A minibinder against UPF0246 protein GN242_17910

The surface this binder covers on UPF0246 protein GN242_17910 has two main patches. On one, an isoleucine, a phenylalanine and a tyrosine lie side by side, ringed by lysines and an arginine. On the other, loops and a neighbouring helix mix basic, polar and aliphatic side chains.

The target's sequence: MLLVISPAKTLDFESPLATQRYTQPALLEESQKLIAVARKLSPAEIGSLMHISDKLAELNAQRFNDWQPDFTPDNARQAILAFKGDVYTGLQAETFNEKEFEFAQQHLRMLSGLYGLLRPLDLMQAYRLEMGIKLANPAGKDLYSFWGDKLTHALNDALAAQGDAVLINLASDEYFKAVKPKLLQGDIIKPVFLDEKNGKFKVISFYAKKARGLMSRFIIENQLTKPEQLKQFDVDGYFFDAESSAGNELVFKRHE

We start from this helical binder of 86 residues: SPNDKINAFMKKHGLTLAHKKKAKRELYEVYKEKSKLSADKFFDKMLSVAGSLLGLKPDDTIEIVNLYVELFEDHLEDTESFLDNQ

Folding the sequences together gives this model.
């Protein structure tokens, strides 16, 4: 059973490392092509492209210029420990033991606009490049065109290596759009998190981000290998609701 | 962008630039405490502040709070310039 999550826009390269283990990203040749394109942009063009302040645009222009593919622990950080945000607050990877890091390395994949598909222990350098931006490149008008079928093929290779055919989608729609469901060699299971506010159950984006991290942690710390086991998820007041669930959607609810 | 969605939201609900700027300042004061609060307490405090400032229906208050949380997350590394911007 494989699970996918989104990256984060904010990064942590300062906190102590919870592990000294690392690997190299599998798609660095593609990352180099994207960096070559991004290096041609002025800070003003980066700011317009990403809808960010001039200060953040300058920071990311410098990140693109300083980027180089020879990753070591001195110039890079494991992706699961570098991303900071509400998904990663739920995941709490800094608290993993070595068995949890090993399970995550085998079963967790992290989507990225720059790196494509990362394993937890893959070293990365700091960047900001959201999957949904319209960065023109030799393959087309945006990163969806750039990545094409490549992320789906990388996921299929990971599924084949495990000998199962199940992918748990815990990523945002922006990032999962880079995956081609018709080409994926497995079933896609989507956990959905509804929170009760004012007598109604609905998706509340803030809570759903943390819940995707909590579900990812639940899978990893319990070493779950079958989608049926996700129905046992009861973290933070969530419960499985069979009545609202249909097909490959597993609906979890939380009362106010 | 979150800022563009906030602008569209303000226009849709007949809210002014003054409402937008005050919401940004007041909600950011809550956001600074995010790491010191539980997720539920943090979000409820954001809803309470936004509700007092904007006078919207509950579902619309949830929507605009989510947009401001996204906006603040996007600009964590540029707080000073961010707070001064429209």
């Amino acid at each position: 059973m494989l699970l996918v999550i989104s990256p984060a826009k904010t990064l942590d390269f300062e906190s102590p490392l919870a592990t000294q283990r690392y690997t190299q990203p599998a798609l660095l040749e593609e990352s180099q092509k994207l960096i070559a394109v991004a290096r041609k942009l002025s800070p003003a063009e980066i700011g317009s492209l990403m809808h960010i302040s001039d200060k953040l645009a300058e920071l990311n222009a410098q990140r693109f210029n300083d980027w180089q593919p020879d990753f070591t622990p001195d110039n890079a950080r494991q992706a699961i420990l570098a991303f900071k945000g509400d998904v990663y607050t739920g995941l709490q990877a800094e608290t993993f033991n070595e068995k949890e890091f090993e399970f995550a390395q085998q079963h967790l994949r992290m989507l990225s606009g720059l790196y494509g598909l990362l394993r937890p222990l893959d070293l990365m350098q700091a960047y900001r490049l959201e999957m949904g931006i319209k960065l023109a490149n030799p393959a087309g008008k945006d990163l969806y065109s750039f990545w094409g079928d490549k992320l789906t093929h990388a996921l299929n290779d990971a599924l084949a290596a495990q000998g199962d055919a199940v992918l748990i989608n815990l990523a945002s729609d922006e990032y999962f759009k880079a995956v081609k469901p018709k080409l994926l060699q497995g079933d896609i299971i989507k956990p959905v998190f509804l929170d009760e506010k004012n007598g109604k159950f609905k998706v509340i984006s803030f809570y759903a981000k943390k819940a995707r991290g909590l579900m990812s942690r639940f899978i990893i710390e319990n070493q779950l290998t079958k989608p049926e086991q996700l129905k046992q998820f009861d973290v933070d007041g969530y419960f499985f609701d069979a009545e609202s669930s249909a097909g490959n959607e597993l609906v979890f609810k939380r009362h106010e | 962008s979150p800022n563009d969605k906030i602008n569209a939201f303000m226009k849709k609900h007949g809210l002014t630039l003054a409402h937008k700027k005050k919401a940004k300042r007041e909600l950011y004061e809550v956001y600074k405490e995010k790491s010191k609060l539980s997720a539920d307490k943090f979000f409820d405090k954001m809803l309470s502040v936004a509700g007092s400032l904007l006078g919207l229906k509950p579902d619309d208050t949830i929507e605009i709070v989510n947009l401001y949380v996204e906006l603040f997350e996007d600009h964590l590394e540029d707080t000073e310039s961010f707070l001064d911007n429209q």

Every structure and outcome we discuss is computed, from models assessed where the proteins meet, and none is measured. Each variant is made from the best design so far and compared with it, and substitutions are always in the binder.

Variant 1. We begin in helix 4 with p.Asn66Arg, replacing an asparagine that hydrogen-bonds to the backbone of target Phe206. The change is predicted to be strongly deleterious, and we keep the starting design. The arginine variant cannot be placed reliably on the target, so there are no new contacts to read. Perhaps a long, positive side chain fits poorly so close to the backbone of a basic patch.

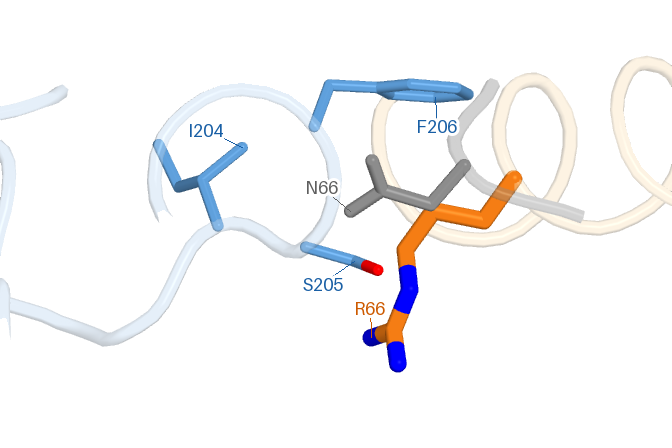
Binder p.Asn66Arg beside target Ile204, Ser205 and Phe206, with the old side chain in gray, the new one in orange and target residues in blue. Dashes in these pictures mark polar contacts in a single prediction; only those that persist from model to model count as bonds in the text.

Variant 2. The same asparagine now changes through p.Asn66Gln, together with p.Asn85Gln in helix 5, where the old residue has no lasting target contact. This variant is predicted to bind more tightly, and both substitutions are carried forward. Gln66 rests against target Ile204 and hydrogen-bonds to the backbone and side chain of Ser205, while Gln85 only grazes target Ser53. Glutamine's extra reach at position 66 is a plausible explanation, but neither change is tested alone.

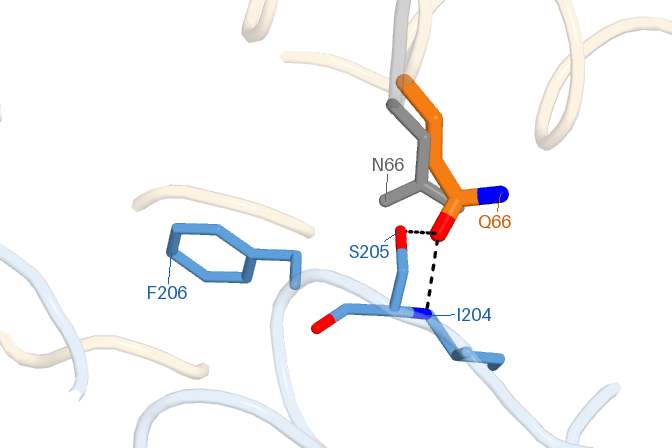
Binder p.Asn66Gln with target Ile204, Ser205 and Phe206.

Variant 3. Next, p.Leu76Ala shortens a loop residue that lies against target Thr10. The substitution is predicted to be beneficial and joins the best design so far. Alanine only brushes Thr10, so the contacts do not explain the gain. A smaller side chain may let the loop settle more easily.

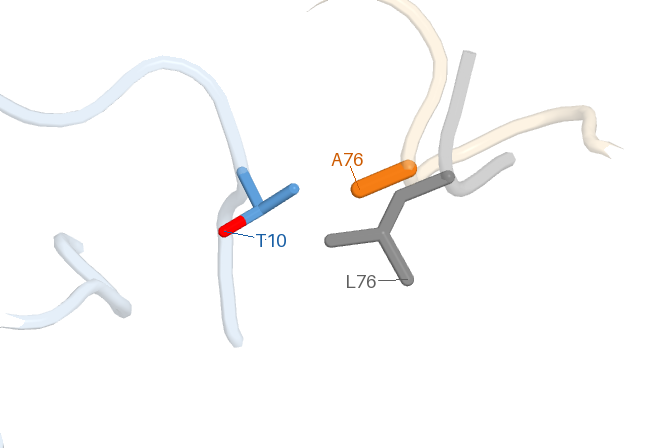
Binder p.Leu76Ala next to target Thr10.

Variant 4. In helix 5, p.Phe82His replaces a ring that has no stable contact with the target. The predicted effect is neutral, and phenylalanine stays. Histidine finds no partner either, which probably explains the indifference. The salt bridge from binder Asp78 to target Lys55 disappears at no evident cost.

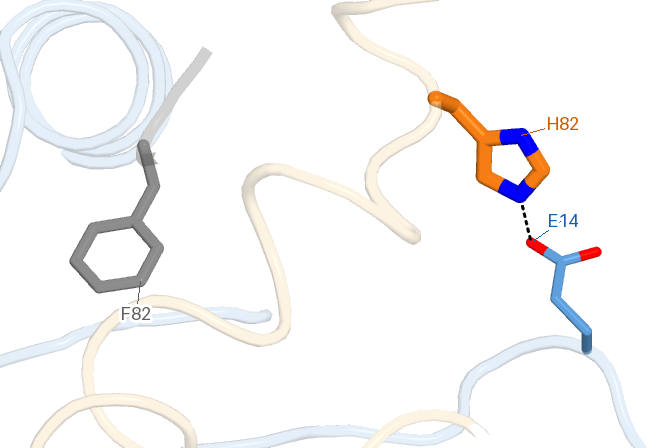
Binder p.Phe82His and target Glu14, with the old binder laid onto the new pose.

Variant 5. With p.Ala39Glu we move to helix 3, where the alanine sits against target Phe206. Binding is predicted to be far weaker, so we keep alanine. The glutamate reaches target Tyr207 and forms a salt bridge with Lys210, but it also approaches the negative Asp236. Binder Asp40 loses its salt bridge to target Arg254, and binder Lys34 leaves Phe206, although Val69 gains contact with that ring. The new charge pair apparently cannot pay for the repulsion and the disturbed neighbours.

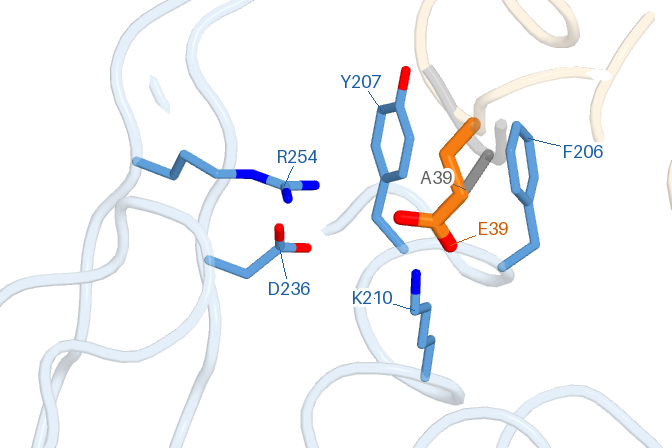
Binder p.Ala39Glu among target Phe206, Tyr207, Lys210, Asp236 and Arg254.

Variant 6. Here p.Asp40Asn in helix 3 accompanies p.Glu77Asp in the loop after helix 4. The old residues form salt bridges with target Arg254 and Arg63, respectively. The pair is predicted to be highly deleterious and is set aside. Asn40 just skims target Tyr207 and Arg254, and Asp77 hardly reaches target Thr10 and Leu56. Removing one charge and shortening the other side chain probably breaks the bridges, though we cannot divide the blame.

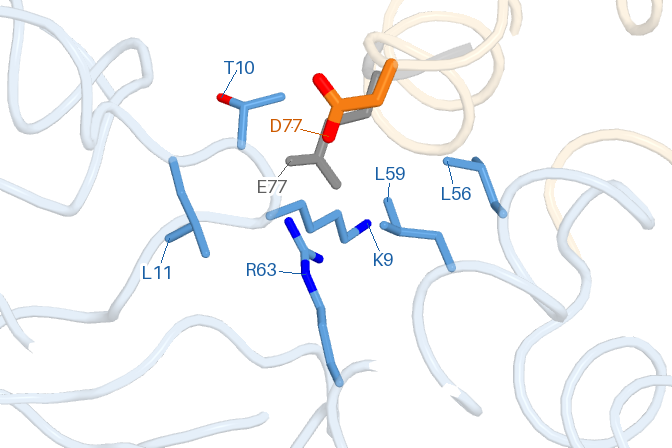
Binder p.Glu77Asp with target Lys9, Thr10, Leu11, Leu56, Leu59 and Arg63.

Variant 7. Back in helix 5, p.Gln85His changes a residue that lightly touches target Ser53 and Asp54. Predicted binding is about the same, and glutamine remains. Histidine makes no persistent contact, suggesting that those light touches contribute little at this stage.

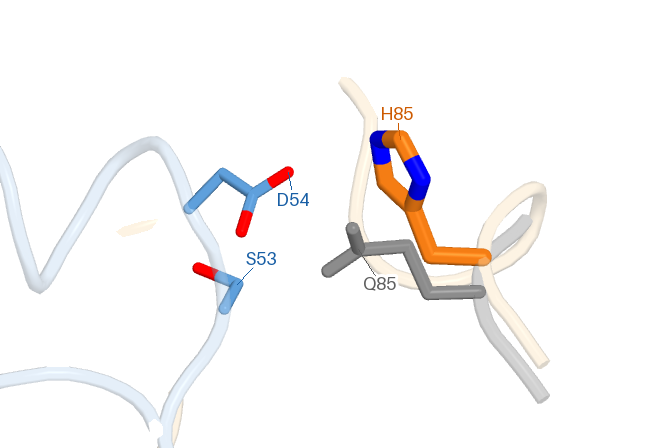
Binder p.Gln85His with target Ser53 and Asp54.

Variant 8. At the binder's C-terminus, p.Gln86Phe replaces a glutamine with no regular partner on the target. Tighter binding is predicted, making this the best design so far. The new ring lies against target Ile52 and Ser53, plausibly covering nonpolar surface and anchoring the end of the chain. In the binder's nearby loop, Ala76 settles onto target Thr10, and Thr79 hydrogen-bonds to target Lys55 as Asp78 gives up its salt bridge to that lysine.

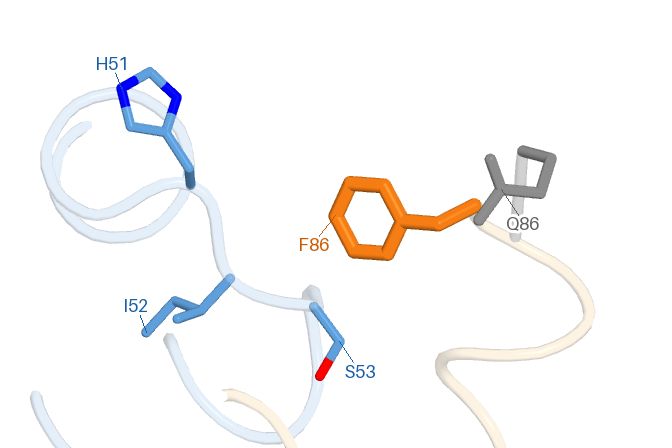
Binder p.Gln86Phe with target His51, Ile52 and Ser53.

Variant 9. Within that loop we combine p.Glu77Asp and p.Asp78Asn. Glu77 pairs with target Arg63, while Asp78 hydrogen-bonds to target Ser53 and leans on Lys55 and Leu56. The variant is predicted to bind more weakly and is not kept. Asp77 now meets only target Thr10, and Asn78 only Leu56, while binder Ala76 and Thr79 lose the contacts they had just gained. Aspartate again seems too short for Arg63, but again it comes with a second change.

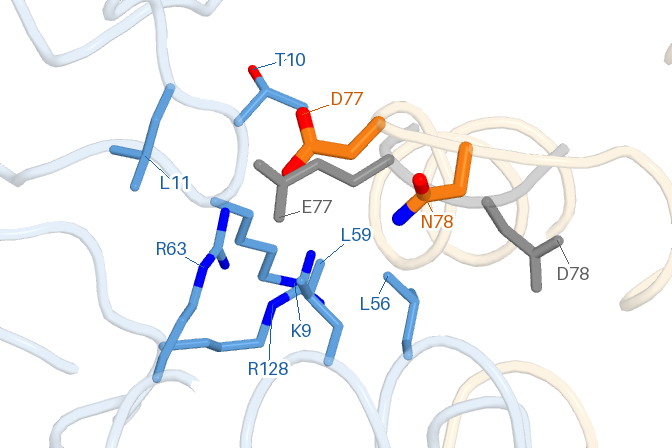
Binder p.Glu77Asp and p.Asp78Asn with target Lys9, Thr10, Leu11, Leu56, Leu59, Arg63 and Arg128.

Variant 10. Now take p.Lys34Arg in helix 2 with p.Phe43Glu in helix 3. The lysine pairs with target Asp86 and touches Phe206, and the phenylalanine spans target Ile204, Phe206 and Tyr207. Together they are predicted to be strongly deleterious, and neither goes forward. Arg34 loses hold of the target. Glu43 still touches both rings, hydrogen-bonds to Tyr207 and pairs with target Lys197, but binder Gln66 loses its hydrogen bonds to Ser205. Burying a charge on this nonpolar patch is probably costly, although the loss at position 34 may matter too.

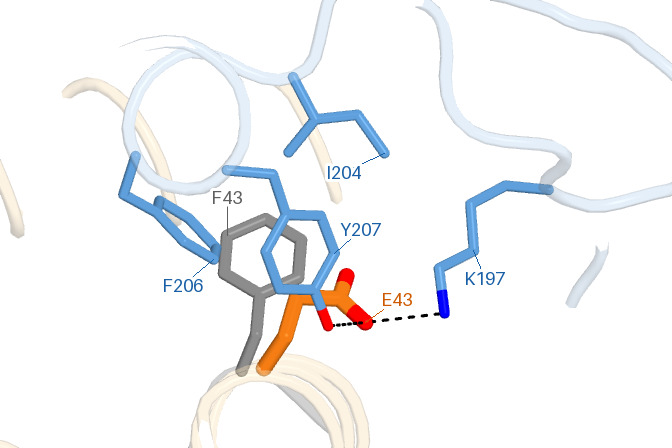
Binder p.Phe43Glu with target Lys197, Ile204, Phe206 and Tyr207.

Variant 11. The substitution p.Phe82Trp enlarges a helix 5 ring that by now grazes target Ser53. It is predicted to be neutral, so we retain phenylalanine. Tryptophan makes the same glancing contact, and binder Ala76 eases off target Thr10. As with histidine, the position appears too peripheral for the choice of ring to matter.

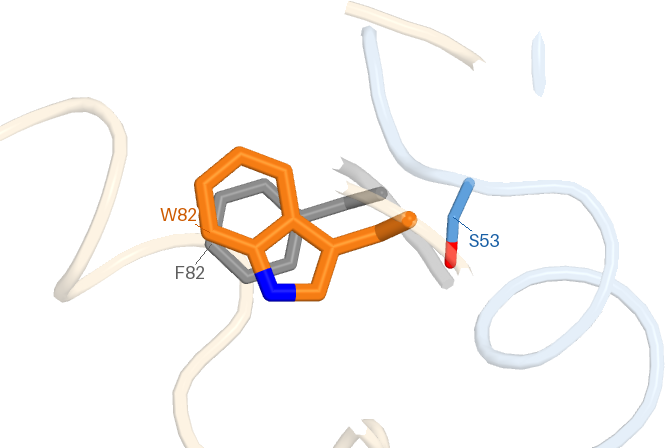
Binder p.Phe82Trp near target Ser53.

Variant 12. We return to the lysine that pairs with target Asp86 and the ring that covers the aromatic patch, this time with p.Lys34Leu and p.Phe43Asp. Much weaker binding is predicted, and the best design so far stands. Leu34 makes no lasting contact, and Asp43 scarcely meets target Tyr207. Contacts shift along helix 3: Ala39 leaves target Phe206, and Asp40 trades target Arg254 for Lys210. Losing the ring, the lysine's charge or both probably unseats this face of the binder.

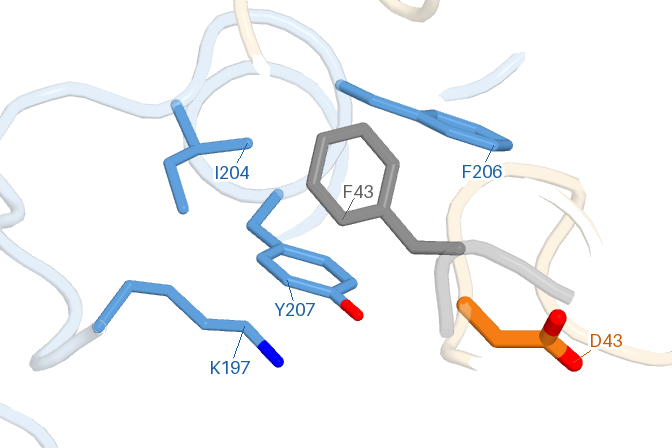
Binder p.Phe43Asp with target Lys197, Ile204, Phe206 and Tyr207.

Variant 13. In helix 4, p.Glu73Asp shortens an acid that forms a salt bridge with target Lys209 while lying near target Asp86. The prediction is neutral, and glutamate stays. Aspartate loses the bridge and remains close to the like charge. That bridge may be worth little in such mixed surroundings.

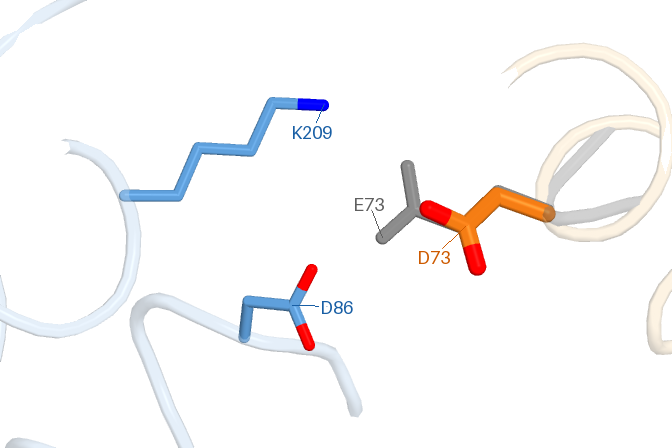
Binder p.Glu73Asp with target Asp86 and Lys209.

Variant 14. Consider p.Phe42Ser in helix 3 with p.Asp59Tyr in helix 4. Phe42 rests on target Phe206, and Asp59 pairs with target Lys202. This combination is predicted to be deleterious, and we leave it behind. Serine makes no steady contact, while tyrosine exchanges the salt bridge for contact with target Lys197 and Asn198. Binder Lys34 also slips off Phe206, and Pro58 off Asn198, though binder Asp40 and Asp44 pick up target Tyr207. Either the uncovering of Phe206 or the lost charge pair could be responsible.

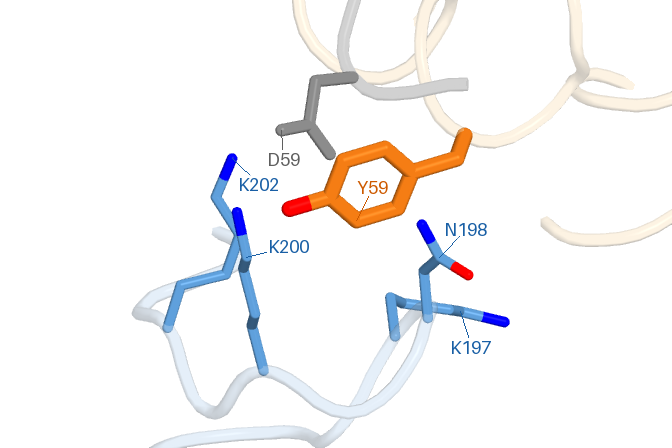
Binder p.Asp59Tyr with target Lys197, Asn198, Lys200 and Lys202, the old binder laid onto the new pose.

Variant 15. With p.Thr79Glu we replace a loop threonine that hydrogen-bonds to target Lys55. Predicted binding is essentially unchanged, and threonine is kept. Despite its complementary charge, glutamate forms no lasting contact, which suggests that the hydrogen bond is dispensable.

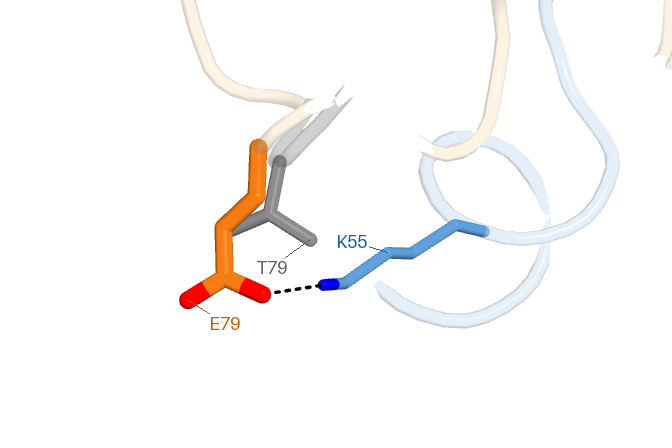
Binder p.Thr79Glu with target Lys55.

The best design overall is variant 8, carrying p.Asn66Gln, p.Leu76Ala, p.Asn85Gln and p.Gln86Phe. Its interface is modelled with confidence, and it is predicted to bind far more tightly than the starting design.

Its sequence: SPNDKINAFMKKHGLTLAHKKKAKRELYEVYKEKSKLSADKFFDKMLSVAGSLLGLKPDDTIEIVQLYVELFEDHAEDTESFLDQF

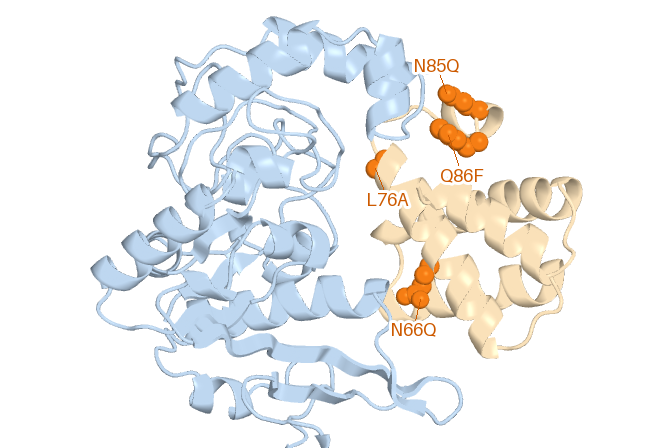
The whole final complex, with the target in pale blue, the binder in pale orange and side chains that differ from the start as orange spheres.

So what does this target want? Over target Ile204, Phe206 and Tyr207, the predictions favor a nonpolar cover: a small binder residue at 39 and aromatic rings at 42 and 43, with a glutamine at 66 reaching target Ser205. Around that cover they favor keeping the binder's complementary charges, with Lys34 facing target Asp86, Asp40 facing Arg254 and Asp59 facing Lys202. On the other patch, they favor a small residue at binder position 76, a glutamate at 77 long enough to reach target Arg63, an aspartate at 78 and a phenylalanine at 86 against target Ile52. Of these preferences, only those at 39, 76 and 86 rest on single substitutions.

Binder positions 73, 79, 82 and 85 tolerate the changes tried. The predictions argue against arginine at 66 and glutamate at 39 and, on the evidence of paired changes, against acids at 43 or trading away the salt bridges to the target's arginines.